The target is the sigma 54 modulation protein / S30EA ribosomal protein from Oxalobacteraceae, in a sequence that may be one domain of it: MHIQLNTDNTVESHAPLVAHVETIVAETLQRFSERISRVEIHLSLINDHKHSGGEHKCVMEARIEGHPPIIASDHAISMHHSIHGAVNKLRRAIESTFGRINVNNKNGDAVNDTDPQFSS
The starting binder is a nanobody, numbered here straight along its chain rather than by an antibody scheme: QVQLQESGGGLVQAGGSLRLSCAASGSISSFNGMGWYRQAPGKQREFVAISLITSTSYAGSVKGRFTISRDNAKNTVYLQMNSLEPEDTAVYYCNVVLDDDHYWGQGTQVTVSA

The predicted pose of the binder on its target:
């Protein structure tokens, strides 16, 4: 799984920021790392004139073989919260997709109605 | 809340070209993605292409023949379709992504005759 951080002119990109984002994404999506070929992250500052100082926006795009890209995003006053919000939304969207893929590929016991480990 | 208007569909001979456009309207500042899906009769809707913030993605079956582009100032996405084949015959649906929600147009018919 390849992780790439992209920033626009509103956000300074530093090595500690890149390493931090890569760590968060890799840890959150670790169980899906064999199925995700690439995750692209886009950080920007939204200045819509209605908010003092603007909001941070994080958009994440997961590339999965044989599936359209999965997109998740979040907005927050802090960059840290926007990143965590986006990656958690992305994880949930991937979990919904991979629940069906896991059944087909591994005969997995994840979210299957007949699997007592994960039945709700 | 988001209204989508597709145009540019029609009938074309194999090997021909068409350009689709989709204009999005509503009280919105930007989209996270704008793209195209298609549905042939009796088949499920399938991904064609999407223009993301700084990159694009294509289905394998259209890569190299179709080109997606986007004008963020007009909230409009375009699909240039070259080297069309009868297998490209479908209703093409505009798709826009606002936050995490997908919005769909009414579709435009593309028919490729042999």
């Amino acid at each position: 799984m390849h992780i790439q951080l992209n920033t626009d002119n509103t956000v300074e990109s530093h090595a500690p920021l890149v390493a931090h984002v890569e760590t968060i994404v890799a840890e959150t999506l670790q169980r899906f790392s064999e199925r995700i070929s690439r995750v692209e992250i886009h950080l920007s500052l939204i200045n819509d004139h209605k908010h003092s100082g603007g909001e941070h926006k994080c958009v994440m795009e997961a590339r999965i073989e044989g599936h359209p890209p999965i997109i998740a995003s979040d907005h927050a006053i802090s960059m840290h919260h926007s990143i965590h919000g986006a990656v958690n939304k992305l994880r949930r969207a991937i979990e919904s997709t991979f629940g069906r893929i896991n059944v087909n590929n591994k005969n997995g016991d994840a979210v299957n109605d007949t699997d007592p480990q994960f039945s709700s | 809340q988001v209204q989508l208007q597709e145009s540019g569909g029609g009938l074309v001979q194999a090997g021909g070209s068409l350009r689709l456009s989709c204009a999005a309207s509503g009280s919105i500042s930007s989209f996270n993605g704008m793209g195209w899906y298609r549905q042939a009769p009796g088949k499920q809707r399938e991904f064609v292409a999407i223009s993301l913030i700084t990159s694009t993605s294509y289905a394998g079956s259209v890569k190299g023949r179709f080109t997606i582009s986007r004008d963020n100032a007009k909230n409009t996405v375009y699909l240039q379709m070259n080297s069309l084949e009868p297998e490209d015959t479908a209703v093409y649906y505009c798709n826009v992504v606002l936050d995490d929600d997908h919005y769909w147009g009414q579709g435009t018919q593309v028919t490729v005759s042999a």
Every structure and every verdict on binding below was computed, with scores of modelled interfaces standing in for laboratory measurements that nobody has made.

Round one made a single replacement, D to K at position 99. This residue sits in CDR3, the third of the nanobody's variable loops, where the aspartate only grazed the target's S73 and H75. Per the model, the replacement probably lowered affinity for the target, and by a wide margin, so the starting design remained the baseline. The lysine variant could not be placed on the target with any certainty, which leaves no new contacts to read. A likely reason is charge: the target's lysines K57 and K89 lie close to this loop, and a positive side chain would be repelled where a negative one had been.

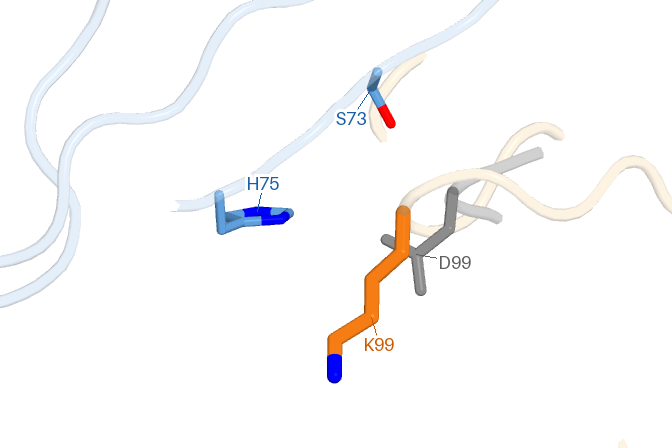
Close-up of D to K at position 99, with the old side chain in gray, the new one in orange and the target's S73 and H75 in blue. Only one of the repeated predictions is pictured each time, with dashes for its possible hydrogen bonds; only those that persist from model to model count as bonds in the text.

Round two paired two replacements, S to T at position 57 and V to T at position 97. S57, in CDR2, rested against the target's P69, while V97, in CDR3, lay against the target's I71. With both threonines in place, the baseline was predicted to remain much the better binder of the target, and it was kept. Again the model found no placement it could trust. Threonine is close to valine in size but more polar, so it may have suited the greasy I71 less well. The two changes came together, however, and this round cannot say which did the harm.

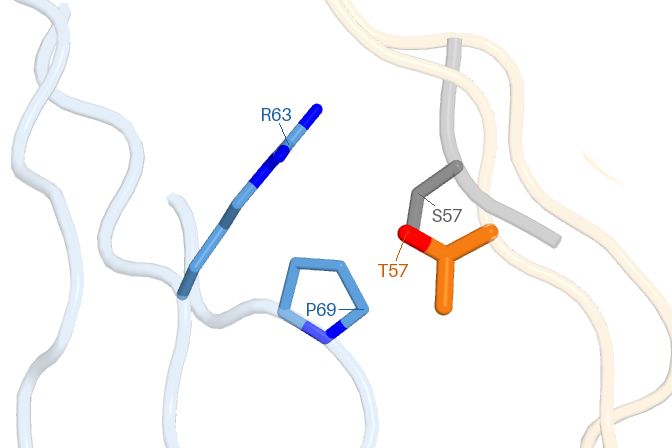
Close-up of S to T at position 57, with the target's R63 and P69.

Round three tried N to P at position 32, in CDR1. The asparagine hydrogen-bonded to the target's K57 and S73 and also lay against V59. Versus the baseline, the proline variant was predicted to be the weaker binder by a large margin, and it was dropped. No dependable pose came out of the modelling. Proline's side chain has no polar group, so it could not have replaced the asparagine's hydrogen bonds, which is probably part of the trouble.

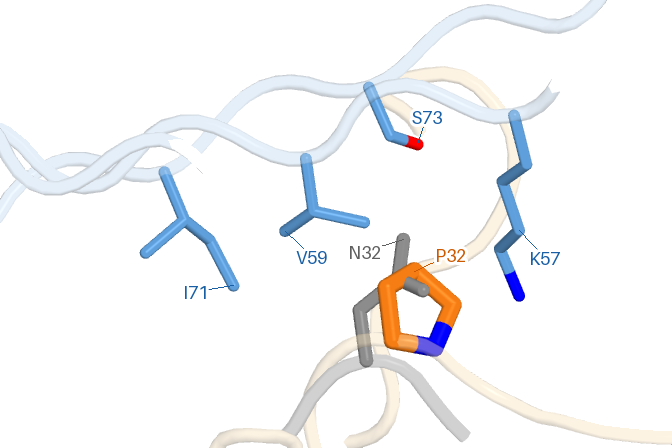
Close-up of N to P at position 32, with the target's K57, V59, I71 and S73.

Round four returned to the same asparagine with N to L at position 32. The contacts at stake were unchanged: hydrogen bonds to the target's K57 and S73, and packing on V59. With leucine present, the binder's hold on the target was predicted to loosen greatly, and the baseline stood. The interface could not be modelled reliably here either. Leucine is greasy and could in principle have suited V59, but it cannot hydrogen-bond to K57 or S73, so the same inference fits both rounds: this spot seems to need a polar side chain.

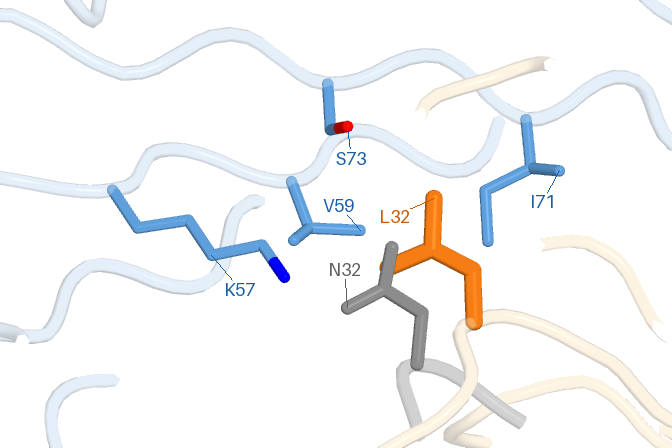
Close-up of N to L at position 32, with the target's K57, V59, I71 and S73.

Round five moved to CDR2 with T to H at position 54. The threonine was a small side chain resting on the target's H42. On this prediction, the replacement would make binding much weaker, so the baseline did not change. The variant gave no trustworthy pose, and the lost contact with H42 hardly accounts for so large a drop by itself. Histidine is considerably bulkier than threonine, and crowding is a reasonable guess.

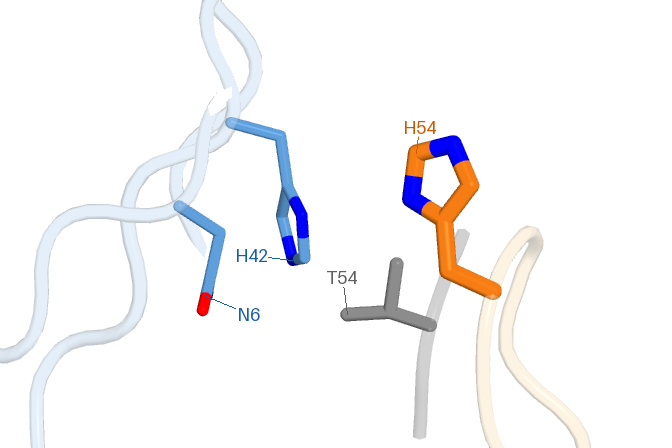
Close-up of T to H at position 54, with the target's N6 and H42.

Round six tested V to Y at position 97, in CDR3, where the valine lay against the target's I71. If tested, the tyrosine variant should come out far behind the baseline, according to the model, and it was set aside. There was once more no settled pose to inspect. Tyrosine is much larger than valine, and the space beside I71 may simply be too tight for it. In round two the change at this position was in polarity rather than size, so a side chain both compact and greasy would fit the two results.

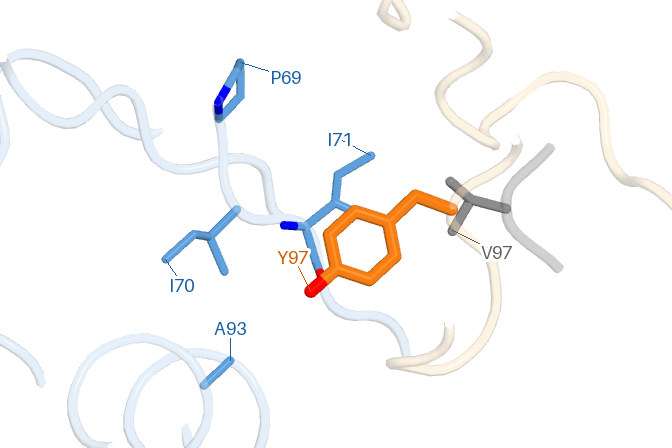
Close-up of V to Y at position 97, with the target's P69, I70, I71 and A93.

Round seven made I to S at position 28, in CDR1. The isoleucine had no lasting contact with the target. Per the model, the replacement probably boosted affinity for the target, by a clear but not dramatic step, and the serine variant became the new baseline. The serine made no lasting contact either, so the interface does not explain the gain. Serine is smaller and more polar than isoleucine, but how that helped cannot be read from the contacts.

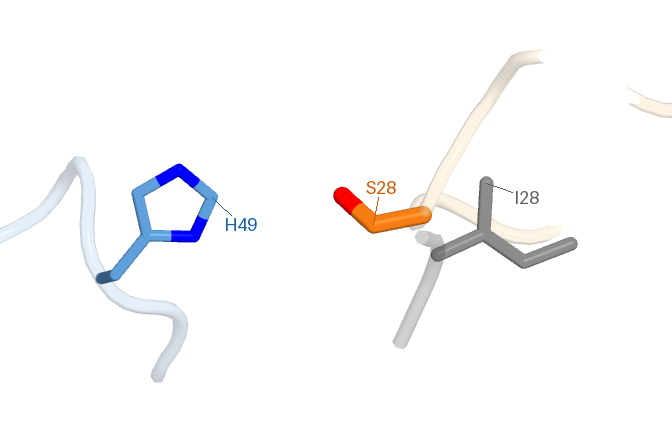
Close-up of I to S at position 28, with the target's H49.

Round eight, built on that serine, made S to D at position 57 in CDR2, where the old side chain rested against the target's P69. With aspartate in place, the baseline was predicted to be outperformed as a binder of the target, again by a plain margin, and the variant was carried forward as the new baseline. The aspartate kept the contact with P69 and added no other that the model listed. What changed was the charge, and a negative side chain may be favored by the positively charged R63 of the target nearby, even without a direct salt bridge.

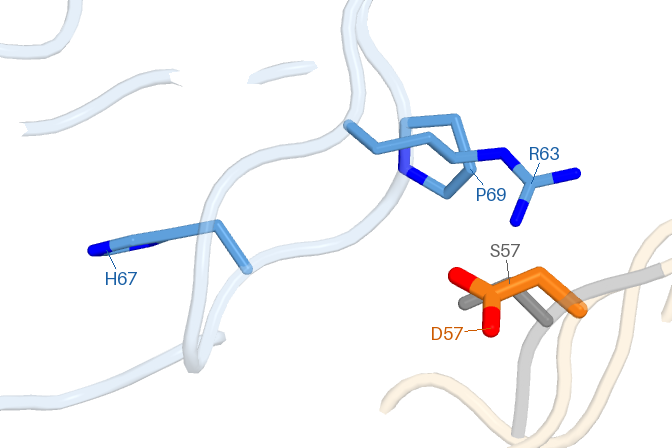
Close-up of S to D at position 57, with the target's R63, H67 and P69.

Round nine went back to CDR3 with D to Q at position 99. As before, the aspartate made only slight contact with the target's S73 and H75. Versus the baseline, the glutamine variant was predicted to be the weaker binder by a wide margin, and the baseline held. No pose could be relied on. Glutamine is polar but uncharged, so losing the negative charge is a reason that would cover both lysine and glutamine here, though such light contacts do not prove it.

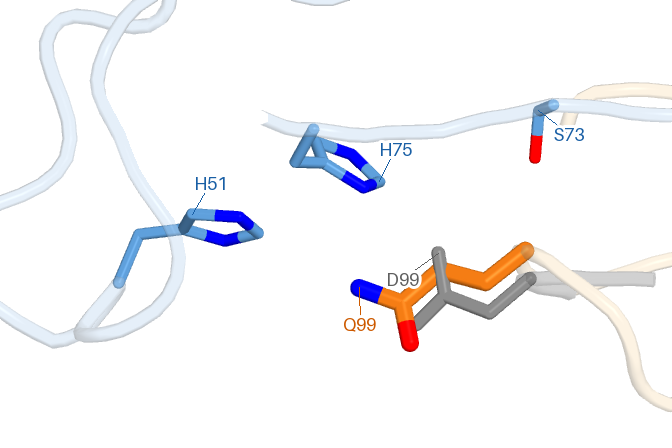
Close-up of D to Q at position 99, the variant laid onto the earlier design's pose, with the target's H51, S73 and H75.

Round ten made I to N at position 53, in CDR2. The isoleucine packed against the target's H42 and V59, and its backbone hydrogen-bonded to E61. With asparagine present, the binder's hold was predicted to loosen greatly, and the baseline was kept. The model could not settle the variant on the target. Asparagine is polar and smaller, so it probably gave up much of the greasy surface that had covered V59.

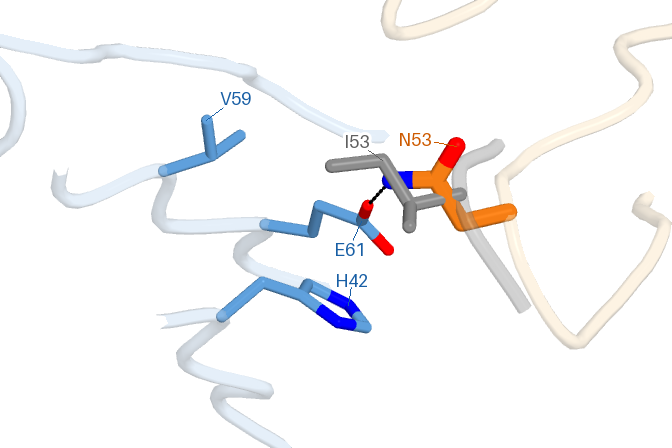
Close-up of I to N at position 53, with the target's H42, V59 and E61.

Round eleven tried I to P at the same position, 53, with the same contacts at stake: packing on the target's H42 and V59, and the backbone hydrogen bond to E61. On this prediction, the replacement would make binding much weaker, and the baseline went on unchanged. No firm pose was found. Proline is nonpolar, but it is smaller than isoleucine, so reduced coverage of the target is an inference that suits both variants.

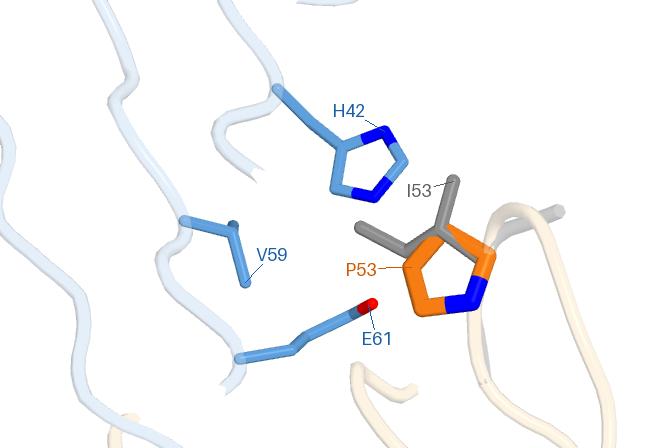
Close-up of I to P at position 53, the variant laid onto the earlier design's pose, with the target's H42, V59 and E61.

Round twelve combined N to D at position 32 with D to N at position 100, which in effect swapped an acid and an amide between CDR1 and CDR3. N32 hydrogen-bonded to the target's K57 and S73 and packed on V59. D100 formed a salt bridge with K89, hydrogen-bonded to S73 through both its side chain and its backbone, and touched A72. If tested, the double variant should come out ahead of the baseline, the model suggested, by a plain margin, and it became the new baseline. D32 now formed a salt bridge with K57 and kept its packing on V59, while N100 kept only the bond to the backbone of S73. Elsewhere, D99 gained a salt bridge with K57, T54 a hydrogen bond to E40, and V97 packed on I71. The negative charge gathered around K57 may outweigh the lost bridge to K89, but the two replacements were never separated.

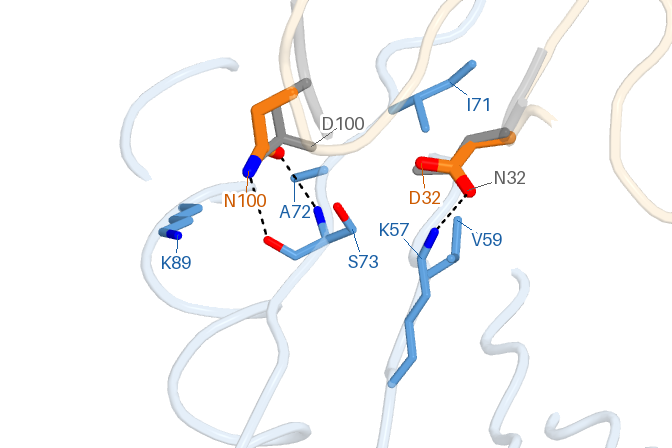
Close-up of N to D at position 32 and D to N at position 100, with the target's K57, V59, I71, A72, S73 and K89.

Round thirteen made I to S at position 53, where the isoleucine still packed on the target's H42 and V59 and made its backbone hydrogen bond to E61. Per the model, the replacement probably lowered affinity for the target, though not as drastically as some others, and the baseline stayed. This time there was a pose, but a shifted one. The serine hydrogen-bonded to H42, T54 did the same, F47 reached P69 and L52 reached H42. In exchange, I50 lost P69, and L52 lost both P69 and I71. The small, polar serine probably could not replace the greasy bulk of isoleucine, which fits all three variants at this position.

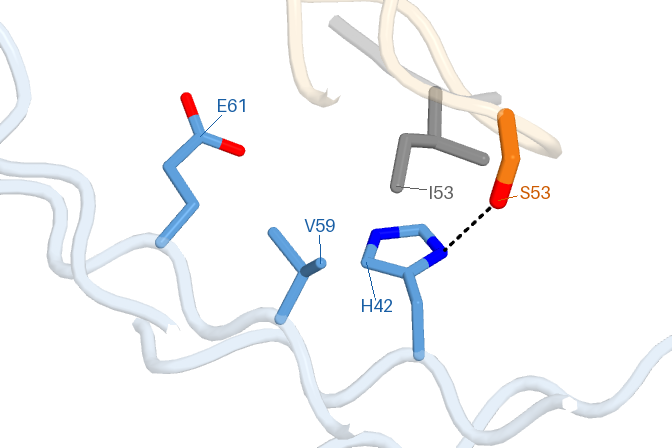
Close-up of I to S at position 53, with the target's H42, V59 and E61.

Round fourteen joined S to K at position 29, in CDR1, with H to F at position 102, in CDR3. S29 had no lasting contact with the target, and H102 packed on Q117. With both in place, the baseline was predicted to remain the better binder of the target, by a plain margin, and neither replacement was kept. K29 still touched nothing steadily, while F102 packed on P116 as well as Q117. The contacts therefore do not explain the loss, and the blame cannot be divided between the two.

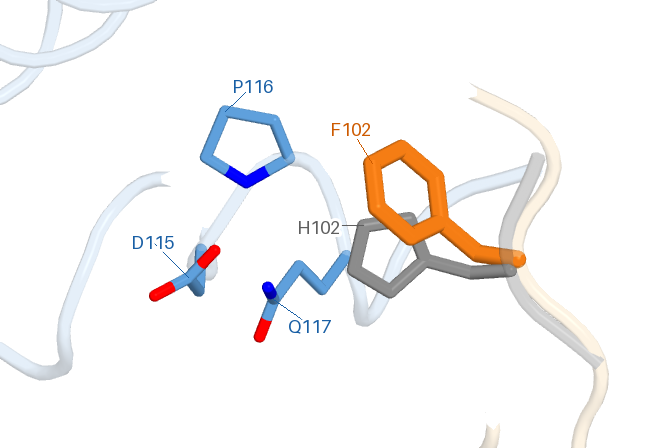
Close-up of H to F at position 102, with the target's D115, P116 and Q117.

Round fifteen made H to N at position 102, where the histidine packed on the target's Q117. Versus the baseline, the asparagine variant was predicted to be an equally good binder, and with nothing gained the baseline was left as it was. The asparagine held no steady contact with the target. The packing on Q117 therefore seems to contribute little.

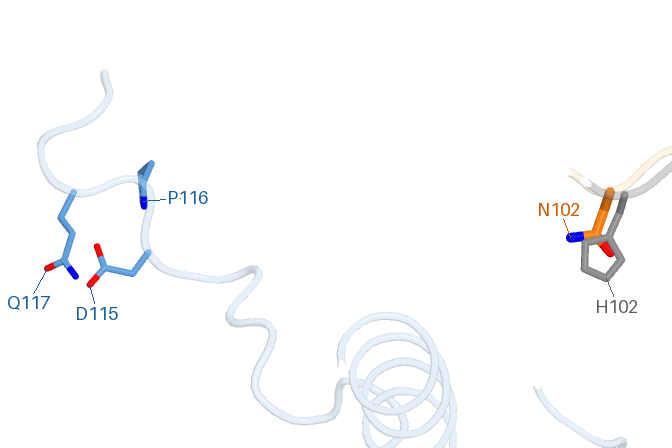
Close-up of H to N at position 102, with the target's D115, P116 and Q117.

Round sixteen combined I to R at position 50, in CDR2, with V to Y at position 97. I50 packed on the target's P69, and V97 on I71. With both present, the binder's hold was predicted to loosen greatly, and the baseline stood. The new contacts looked attractive: R50 formed a salt bridge with D115 and a hydrogen bond to the backbone of P69, and Y97 packed on I71 and bonded to its backbone. But the pose shifted, and F47 lost P68 while T54 lost E40. These contacts do not explain so large a loss. Tyrosine alone had fared badly at position 97 against an earlier baseline, so its bulk may be partly to blame, with arginine's share unknown.

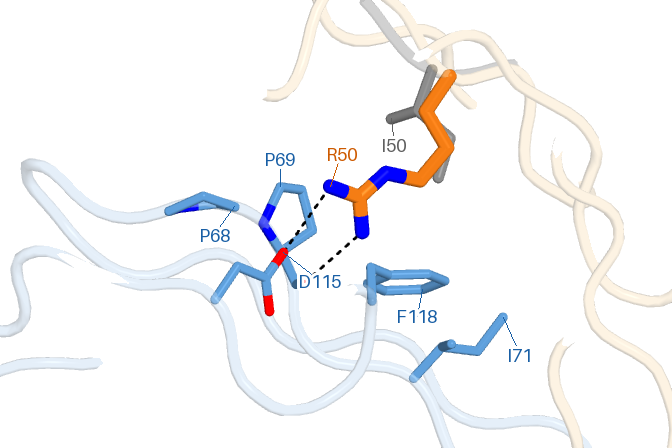
Close-up of I to R at position 50, with the target's P68, P69, I71, D115 and F118.

Round seventeen made D to S at position 99, where the aspartate now held its salt bridge with the target's K57. On this prediction, the replacement would make binding weaker, by a plain margin, and the baseline was retained. The pose shifted, and S99 formed several hydrogen bonds, to S73 and to K89, while D32 also bonded to S73. The bridge from position 99 to K57 was gone, along with T54's bond to E40, N100's bond to S73 and H102's packing on Q117. Serine carries no charge, so loss of the acid is again the likeliest reason, as it was for lysine and glutamine.

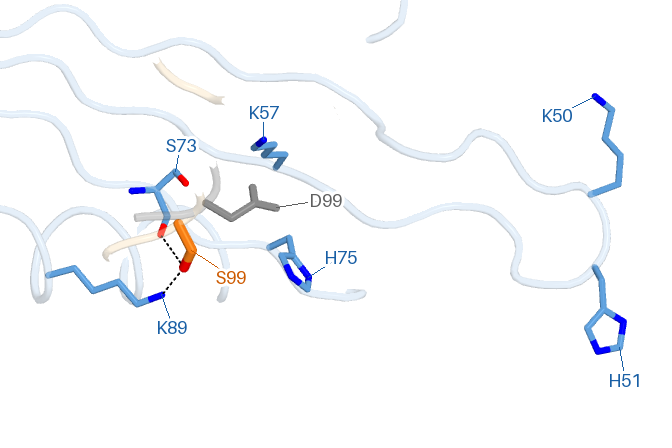
Close-up of D to S at position 99, with the target's K50, H51, K57, S73, H75 and K89.

Round eighteen made Y to N at position 103, near the end of CDR3, where the tyrosine had no lasting contact with the target. If tested, the variant should come out level with the baseline, by the model's estimate, so the baseline was not replaced. The asparagine made no steady contact either, which fits a position that takes little part in the interface.

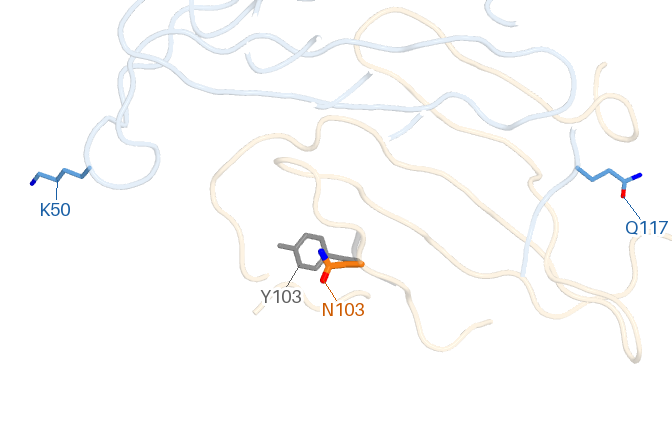
Close-up of Y to N at position 103, with the target's K50 and Q117.

Round nineteen made L to K at position 52, in CDR2. The leucine packed on the target's E61, P69 and I71. Per the model, the replacement probably lowered affinity for the target by a large margin, and the baseline was kept. No reliable pose emerged. Lysine's charge might have suited E61, but it is a poor match for the greasy P69 and I71, which probably mattered more.

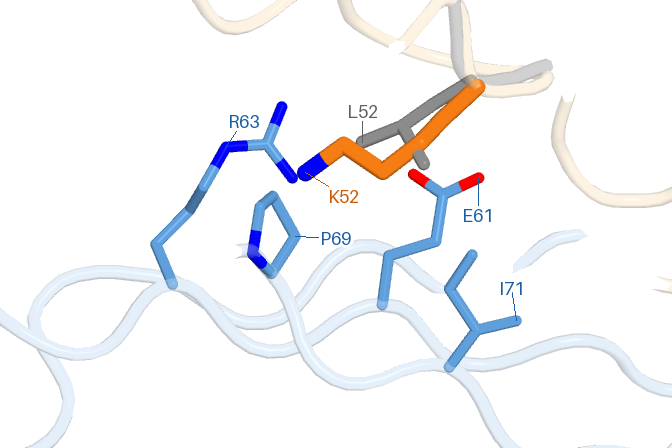
Close-up of L to K at position 52, the variant laid onto the earlier design's pose, with the target's E61, P69, I71 and R63.

The best design overall was therefore the one that emerged from round twelve, carrying I to S at position 28, N to D at 32, S to D at 57 and D to N at 100. It was predicted to bind far better than the starting nanobody, and its modelled interface was a confident one: QVQLQESGGGLVQAGGSLRLSCAASGSSSSFDGMGWYRQAPGKQREFVAISLITSTDYAGSVKGRFTISRDNAKNTVYLQMNSLEPEDTAVYYCNVVLDNDHYWGQGTQVTVSA

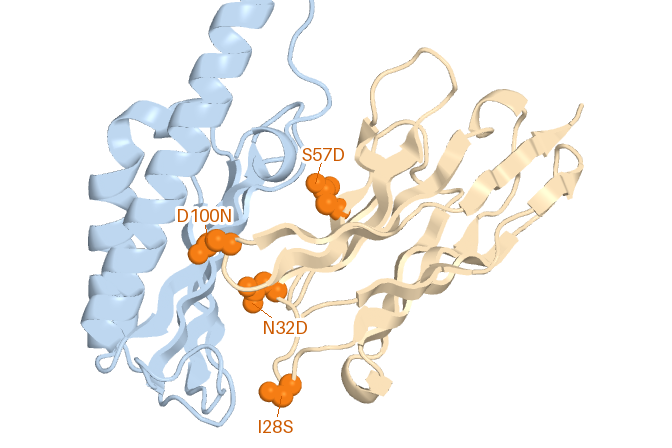
The whole final complex, with the target in pale blue, the binder in pale orange and the side chains that differ from the start shown as orange spheres.

Taken together, the predictions favor a binder that sets a greasy CDR2 against the target's strands and the P68–P69 loop, with acids facing its lysines. At position 53 they favor isoleucine, since asparagine, proline and serine all fell short against H42 and V59. At position 52 they favor leucine over lysine, facing P69 and I71. At position 97 a compact, greasy valine looks best beside I71: tyrosine failed alone, while threonine was tried only alongside another change.

Near K57, the predictions favor negative charge. Position 99 should stay aspartate, as lysine, glutamine and serine all did worse. Position 32 needs a polar side chain rather than proline or leucine, and aspartate is the leading choice, though it was tested only together with asparagine at 100. Aspartate also looks favorable at position 57, beside P69 and near R63. Threonine at 54 is better left small, judging from histidine alone.

Other positions leave more freedom or more doubt. Asparagine was tolerated at 102 and 103, and serine at 28 helped for reasons the contacts do not show. F47, S55 and W104 touch the target in the final model but were never varied, so their importance is untested. The main things to avoid are polar or charged replacements in the greasy CDR2 core, bulk at 97, and the loss of the acid at 99. New contacts alone are a poor guide, since several variants gained them and were still predicted to bind less well.